The target is an MmcQ/YjbR family DNA-binding protein from a Chloroflexota bacterium. The site spans an alanine-rich helix near its N-terminus, the loops on either side, and parts of a nearby strand and a second helix. The binder is a nanobody. All structures and outcomes here are computed, and none rests on a binding measurement.

Target sequence: MTDRSNGHGPSDLAAAVELAVAGLDDVERREAESAVEFARAGRVFAVVEGQSASYRLTPAVARAALGTPDTTPSQRGSDWVTFRPLTLDRFALDRAIAWLESAWRKAAT

Starting nanobody: QVQLVESGGGLVQAGGSLRLSCAASGFTISGAGVAWYRQAPGKEREWVAAIDNKEKPEKYADSVKGRFTISRDNAKNTVYLQMNSLKPEDTAVYYCYVIRRRNYWGQGTQVTVSA

Numbering is sequential along each chain, not by an antibody scheme, and residues belong to the nanobody unless marked as the target's. At the start, Y97 and I99 of CDR3 together cover target A15, A16, L19 and L93, while R101 lies against target R90 and N103 against target D12. CDR2 meets the end of the first helix, at target A22, G23 and D25. Framework residues Y37, R45, W47 and W105 complete the interface.

The first candidate makes Y97D and I99L in CDR3, and predicted affinity falls. Y97 rests on target A15, A16 and L19 and hydrogen bonds to the backbone of target A16, with I99 alongside. The variant cannot be placed reliably, but trading an aromatic ring for a charge on this nonpolar surface is a likely cost.

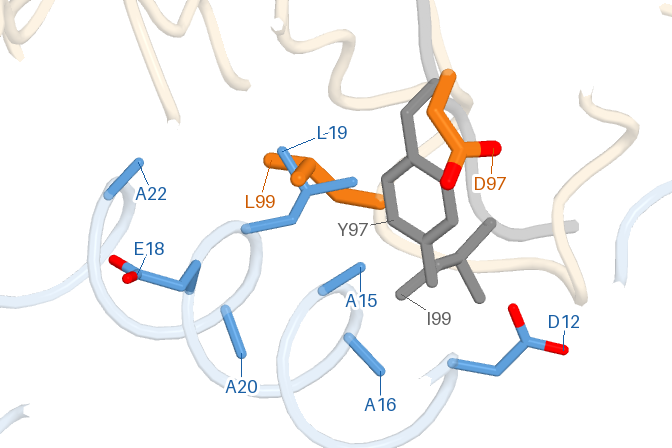
Y97D and I99L overlaid on the earlier pose near target A15, A16 and L19, with old side chains gray, new ones orange and target residues blue. These views use one predicted model apiece and draw its polar contacts as dashes; the discussion ignores those that don't recur across predictions.

With V98E and R102D, also in CDR3, predicted affinity falls below that of the start. V98 only grazes target L19, as R102 does target L93, and no dependable pose emerges for their replacements. Such light contacts explain little, though the added acids may disturb the loop itself.

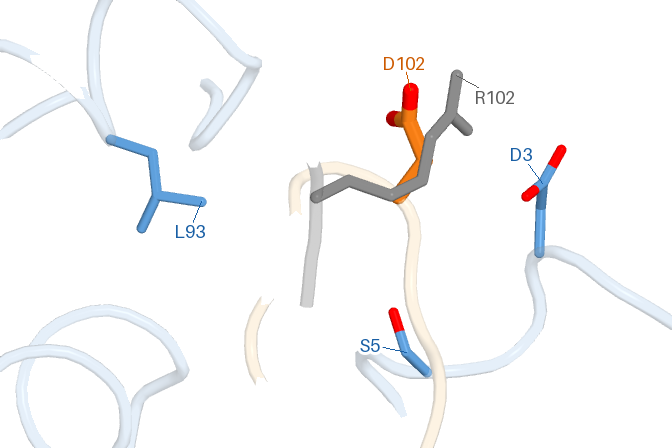
R102D overlaid on the earlier pose, with target D3, S5 and L93.

V34T in CDR1 comes with K59V in CDR2, and predicted affinity falls. V34 is marginal to target L19, whereas K59 lies against target A22 and hydrogen bonds to its backbone. A valine side chain cannot make that bond, which may matter, although the new contacts are uncertain.

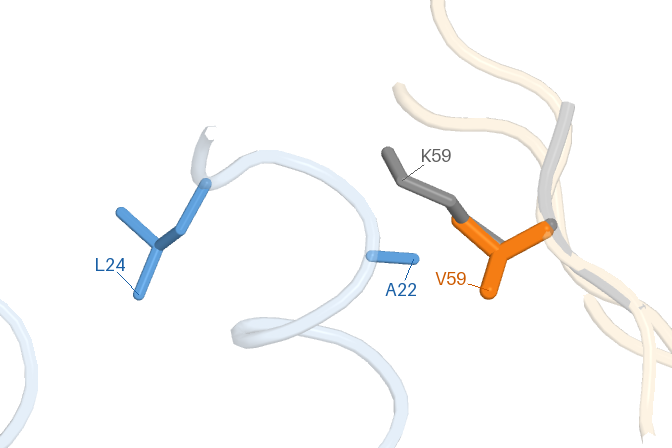
K59V overlaid on the earlier pose, with target A22 and L24.

Combining V34L in CDR1 with I99G and N103F in CDR3 makes predicted affinity fall, so the start remains the running best. Glycine removes the side chain that meets target A16, L19 and L93, and phenylalanine adds bulk where N103 meets target D12. Either could hurt, but there is no trustworthy pose to check.

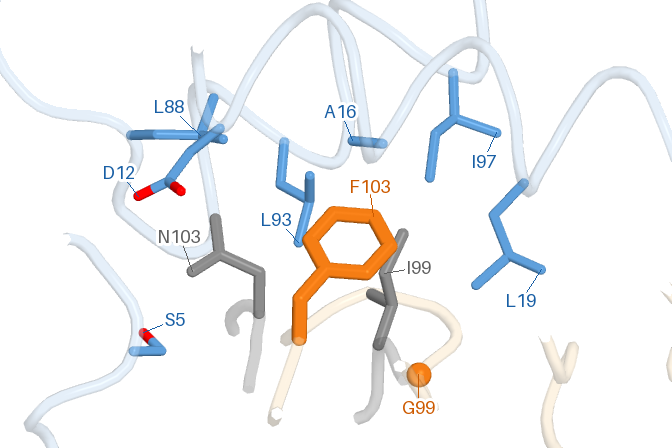
N103F and I99G overlaid on the earlier pose, with target D12, A16, L19 and L93.

The next candidate pairs V34M in CDR1 with R101G in CDR3, and predicted affinity rises sharply. M34 brushes target L19 just as valine does. R101 presses a positive charge against target R90, while G101 only skims target R90 and L93, so relief of repulsion is the likeliest reason, though the changes are not tested apart. Y37 also gains a hydrogen bond to the backbone of target A15, and K56 a contact with target L24. This becomes the running best.

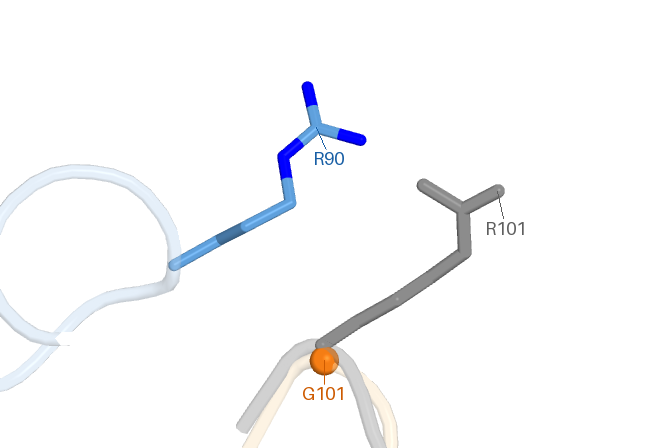
R101G beside target R90.

On that background, E58T in CDR2 and R102L in CDR3 bring a steep fall in predicted affinity. E58 has no lasting contact with the target, and R102 scarcely reaches target L93. The variant has no reliable placement, and the contacts do not explain the loss.

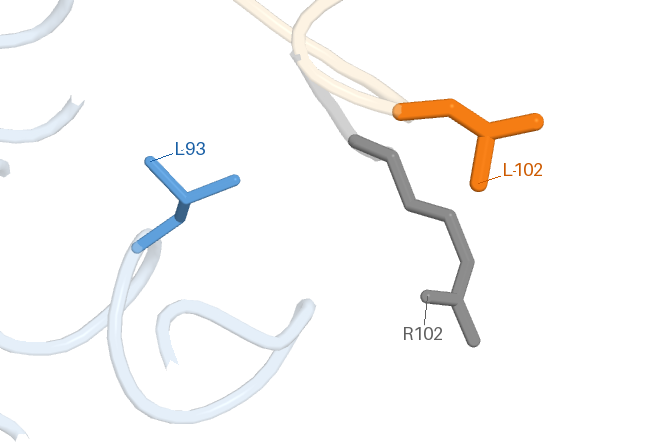
R102L overlaid on the earlier pose, with target L93.

When A35L in CDR1 joins D52P in CDR2, predicted affinity falls a long way. A35 lightly touches target L19, and D52 sits against target G23. How the variant would dock is unclear; leucine may crowd a tight space, or proline may distort CDR2.

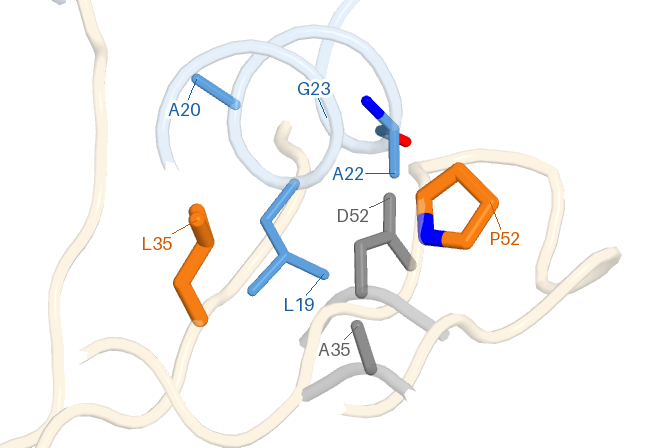
D52P and A35L, with target L19, A22 and G23.

G31T in CDR1 and K56G in CDR2 come next, and predicted affinity falls. Position 31 makes no stable contact before or after. K56 lies along target G23, L24 and D25 and forms a salt bridge with that aspartate, all of which glycine gives up, and W47 loses contact with target E18. The missing lysine is the more plausible cause.

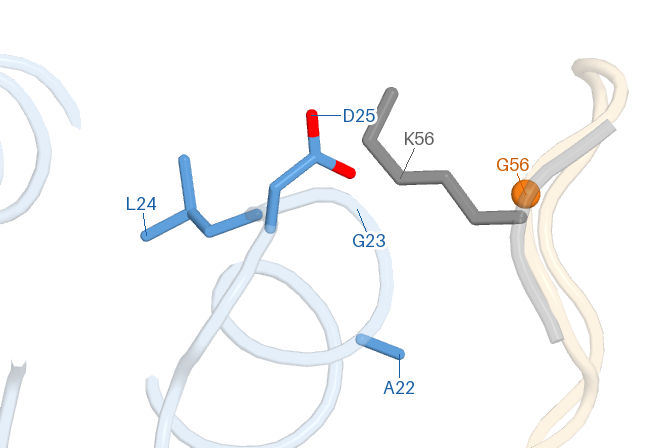
K56G, with target G23, L24 and D25.

With I99S and G101Y in CDR3, predicted affinity falls heavily. Serine keeps the contact with target A16 but loses target L19 and L93, while tyrosine settles against target R90. The pose shifts, bringing E44 onto target H8 and G9 and breaking the hydrogen bond from Y37 to target A15. The new contacts apparently cannot make up for the lost nonpolar packing.

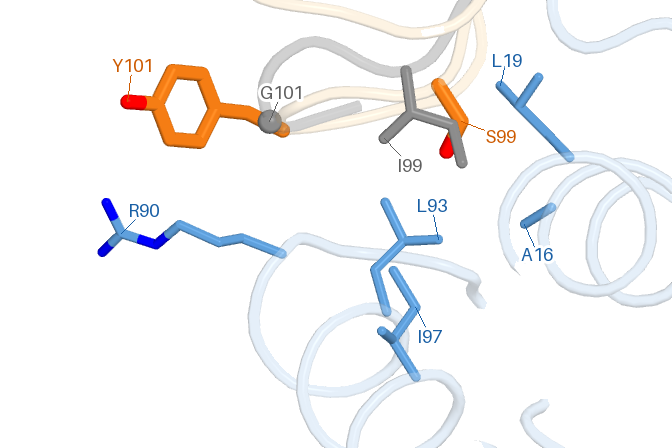
I99S and G101Y, with target A16, L19, R90 and L93.

Another candidate carries G33P in CDR1 with R102L and N103I in CDR3, and its predicted affinity rises. P33 sits against target L19, which glycine hardly reaches. L102 trades a glancing contact with target L93 for packing against target N6 and R90, and I103 keeps target D12 while adding target A16. R45 gains a salt bridge with target D12 and a hydrogen bond to target S11, though Y37 and Y97 lose their bonds to target A15 and A16, respectively.

Fuller packing and one fewer positive charge near target R90 may both help. R102L also appears in the steep fall with E58T, however, so it cannot be credited alone. All three changes enter the running best.

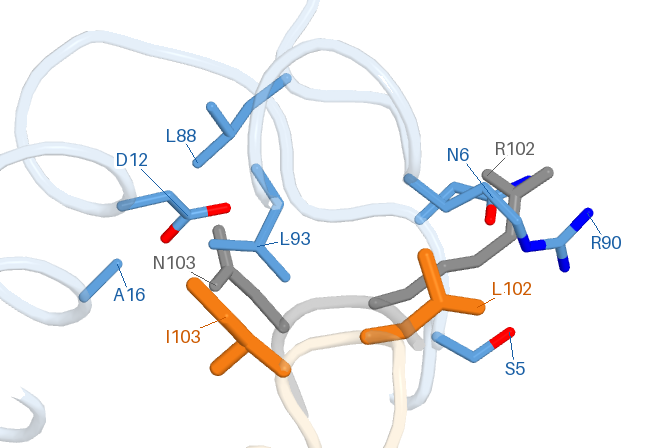
N103I and R102L, with target N6, D12, A16 and R90.

P33L in CDR1 and I99G in CDR3 make predicted affinity fall far below the new running best. Both original residues meet target L19, and I99 also reaches target A16, L93 and I97. No convincing pose is found, but stripping the side chain from position 99 would plausibly leave this hydrophobic patch poorly covered.

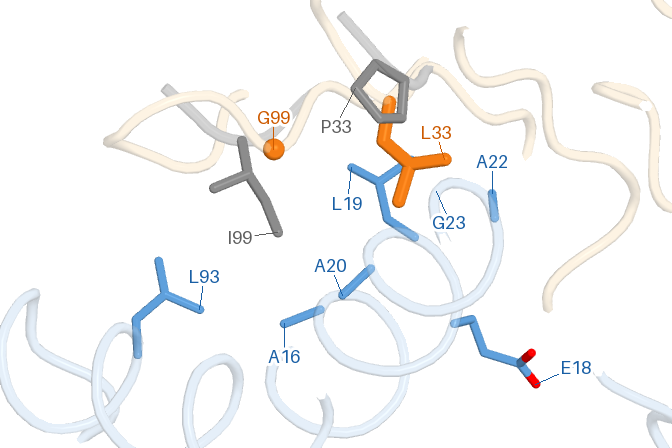
I99G and P33L overlaid on the earlier pose, with target A16, L19 and L93.

For Y97F with I99G, both in CDR3, the fall in predicted affinity is large. F97 covers target A15, A16 and L19 but lacks the hydroxyl to bond with the backbone of target A15. G99 retains only a faint touch on target L19. The nanobody shifts, and R45 loses its salt bridge with target D12. A ring at position 97 seems insufficient once both the hydroxyl and the neighboring isoleucine are gone.

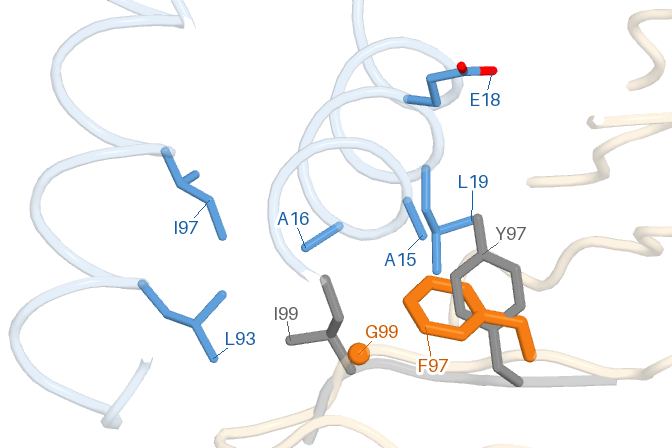
Y97F and I99G, with target A15, A16, L19, L93 and I97.

The CDR3 pair I99F and L102G follows, and predicted affinity falls steeply. Phenylalanine may be too bulky for the space I99 fills between the target's helices, and glycine removes the side chain lying against target N6 and R90. Both readings are tentative because the variant's position is unresolved.

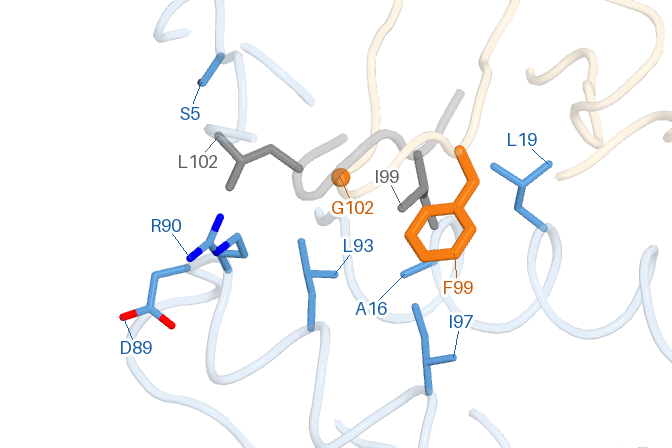
I99F and L102G, with target A16, L19, R90, L93 and I97.

With G31I in CDR1 and D52M in CDR2, predicted affinity rises. I31, like glycine, has no consistent target contact. M52 rests on target A22, whereas aspartate only skirts target A22 and G23, and a nonpolar side chain probably suits this helix end better than an acid near its backbone carbonyls. K59 regains its hydrogen bond to target A22, while R45 picks up target P10 and loses its polar links to target S11 and D12. Both changes are carried forward.

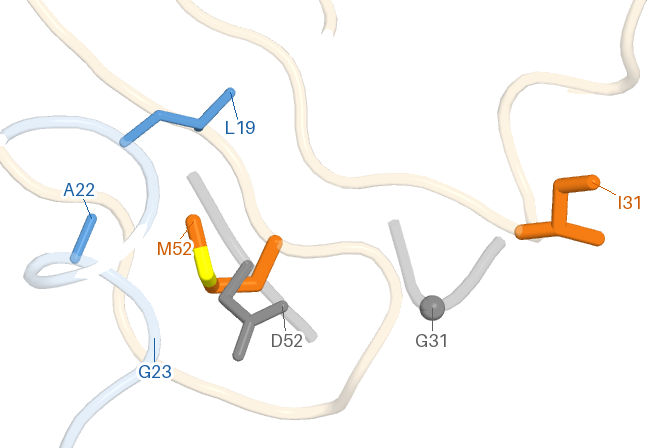
D52M and G31I, with target L19, A22 and G23.

K56H in CDR2 is combined with Y97L and I99W in CDR3, and predicted affinity falls sharply. H56 keeps the hydrogen bond to the backbone of target G23 but not the salt bridge with target D25. L97 loses the bond to target A15 and hardly reaches the helix, while W99 meets target I97 in place of target A16 and L19. Several anchors weaken together, so the blame cannot be divided.

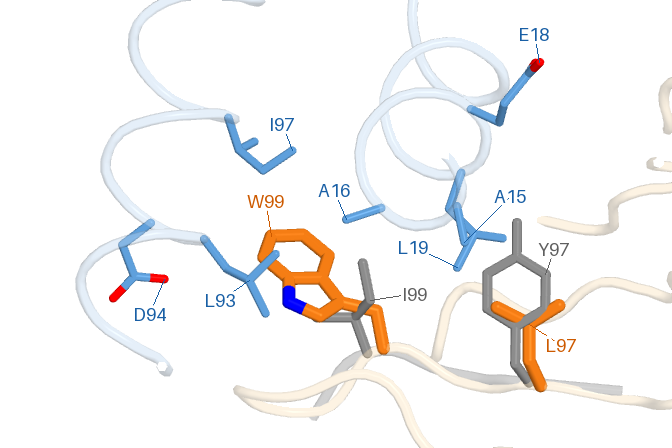
I99W and Y97L, with target A15, A16, L19 and I97.

P33E in CDR1, with G101A and L102F in CDR3, produces a large fall in predicted affinity. In the running best, P33 lies on target L19, G101 skims target R90 and L93, and L102 meets target T2, D89 and R90. The new arrangement is uncertain; a charge beside target L19 or extra bulk in the loop could be responsible.

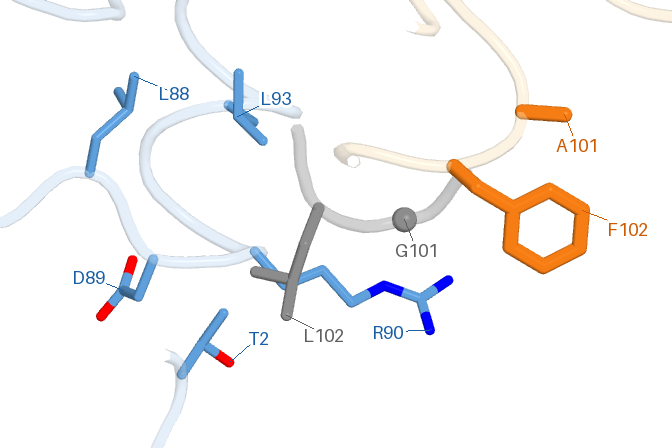
L102F and G101A overlaid on the earlier pose, with target T2, D89, R90 and L93.

After Y97W and I103P in CDR3, predicted affinity falls a long way. Y97 bonds to the backbone of target A15 and covers target L19, while I103 sits against target D12. The variant yields no credible pose. Tryptophan may not fit where tyrosine does, and proline may bend the loop out of shape.

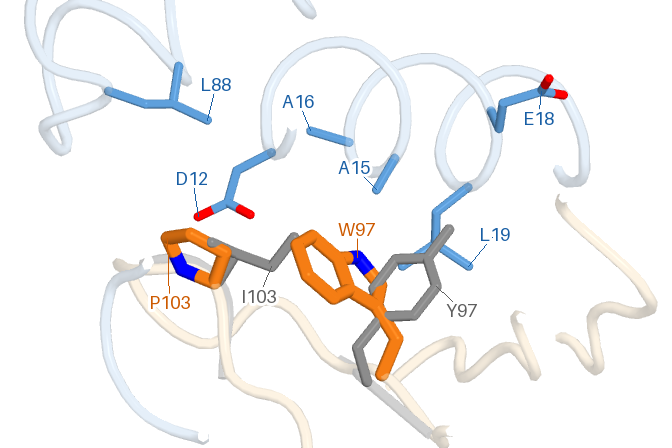
Y97W and I103P overlaid on the earlier pose, with target D12, A15 and L19.

M52Q in CDR2 and I103Q in CDR3 make predicted affinity fall heavily. Q52 keeps the contact with target A22 and adds a hydrogen bond to its backbone, and Q103 still meets target D12. Y97 moves its hydrogen bond from target A15 to target A16, and Y37 gains one to target A15. The contacts do not explain the loss, although burying polar amides may cost more than the new bonds return.

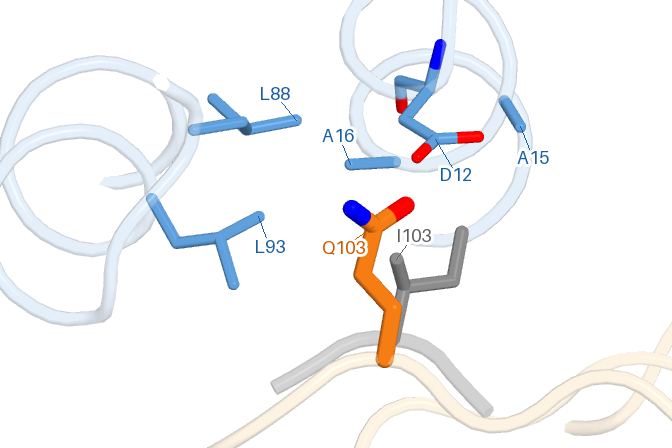
I103Q, with target D12, A15 and A16.

The best design overall carries G31I, G33P, V34M, D52M, R101G, R102L and N103I, and its predicted affinity is far above that of the start, with a confidently modelled interface.

Final nanobody: QVQLVESGGGLVQAGGSLRLSCAASGFTISIAPMAWYRQAPGKEREWVAAIMNKEKPEKYADSVKGRFTISRDNAKNTVYLQMNSLKPEDTAVYYCYVIRGLIYWGQGTQVTVSA

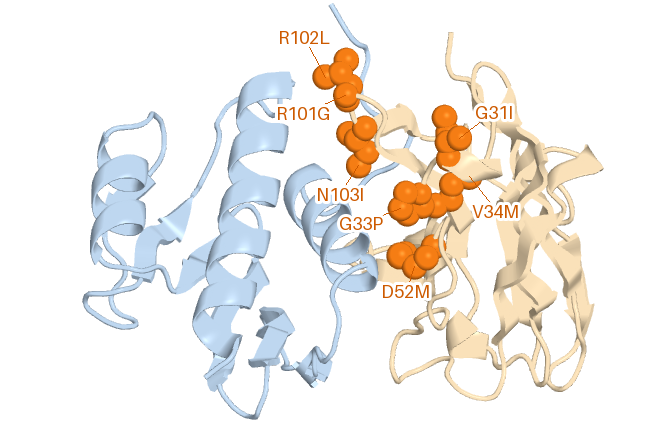
The whole final complex, with the target pale blue, the nanobody pale orange and side chains that differ from the start as orange spheres.

The predictions favor a binder that covers target A15, A16 and L19 with closely fitting, largely nonpolar side chains. Tyrosine at 97 supplies both a ring and a hydrogen bond to the helix backbone, with isoleucine at 99 and proline at 33 beside it. Every candidate that replaces Y97 or I99 loses predicted affinity, though none makes just one change. Framework Y37, R45, W47 and W105 surround this core and remain untested.

At the helix end, the predictions favor lysines at 56 and 59, which bond to the backbone of target G23 and A22, with K56 also pairing with target D25. Methionine at 52 sits next to them. Toward target R90 and D12, the favored CDR3 has glycine at 101, leucine at 102 and isoleucine at 103. Because the changes come in groups, the things to avoid are inferences: positive charge against target R90, acids facing target L19, either a cavity or an aromatic ring at 99, and polar replacements at 52 and 103 together, even when they add hydrogen bonds.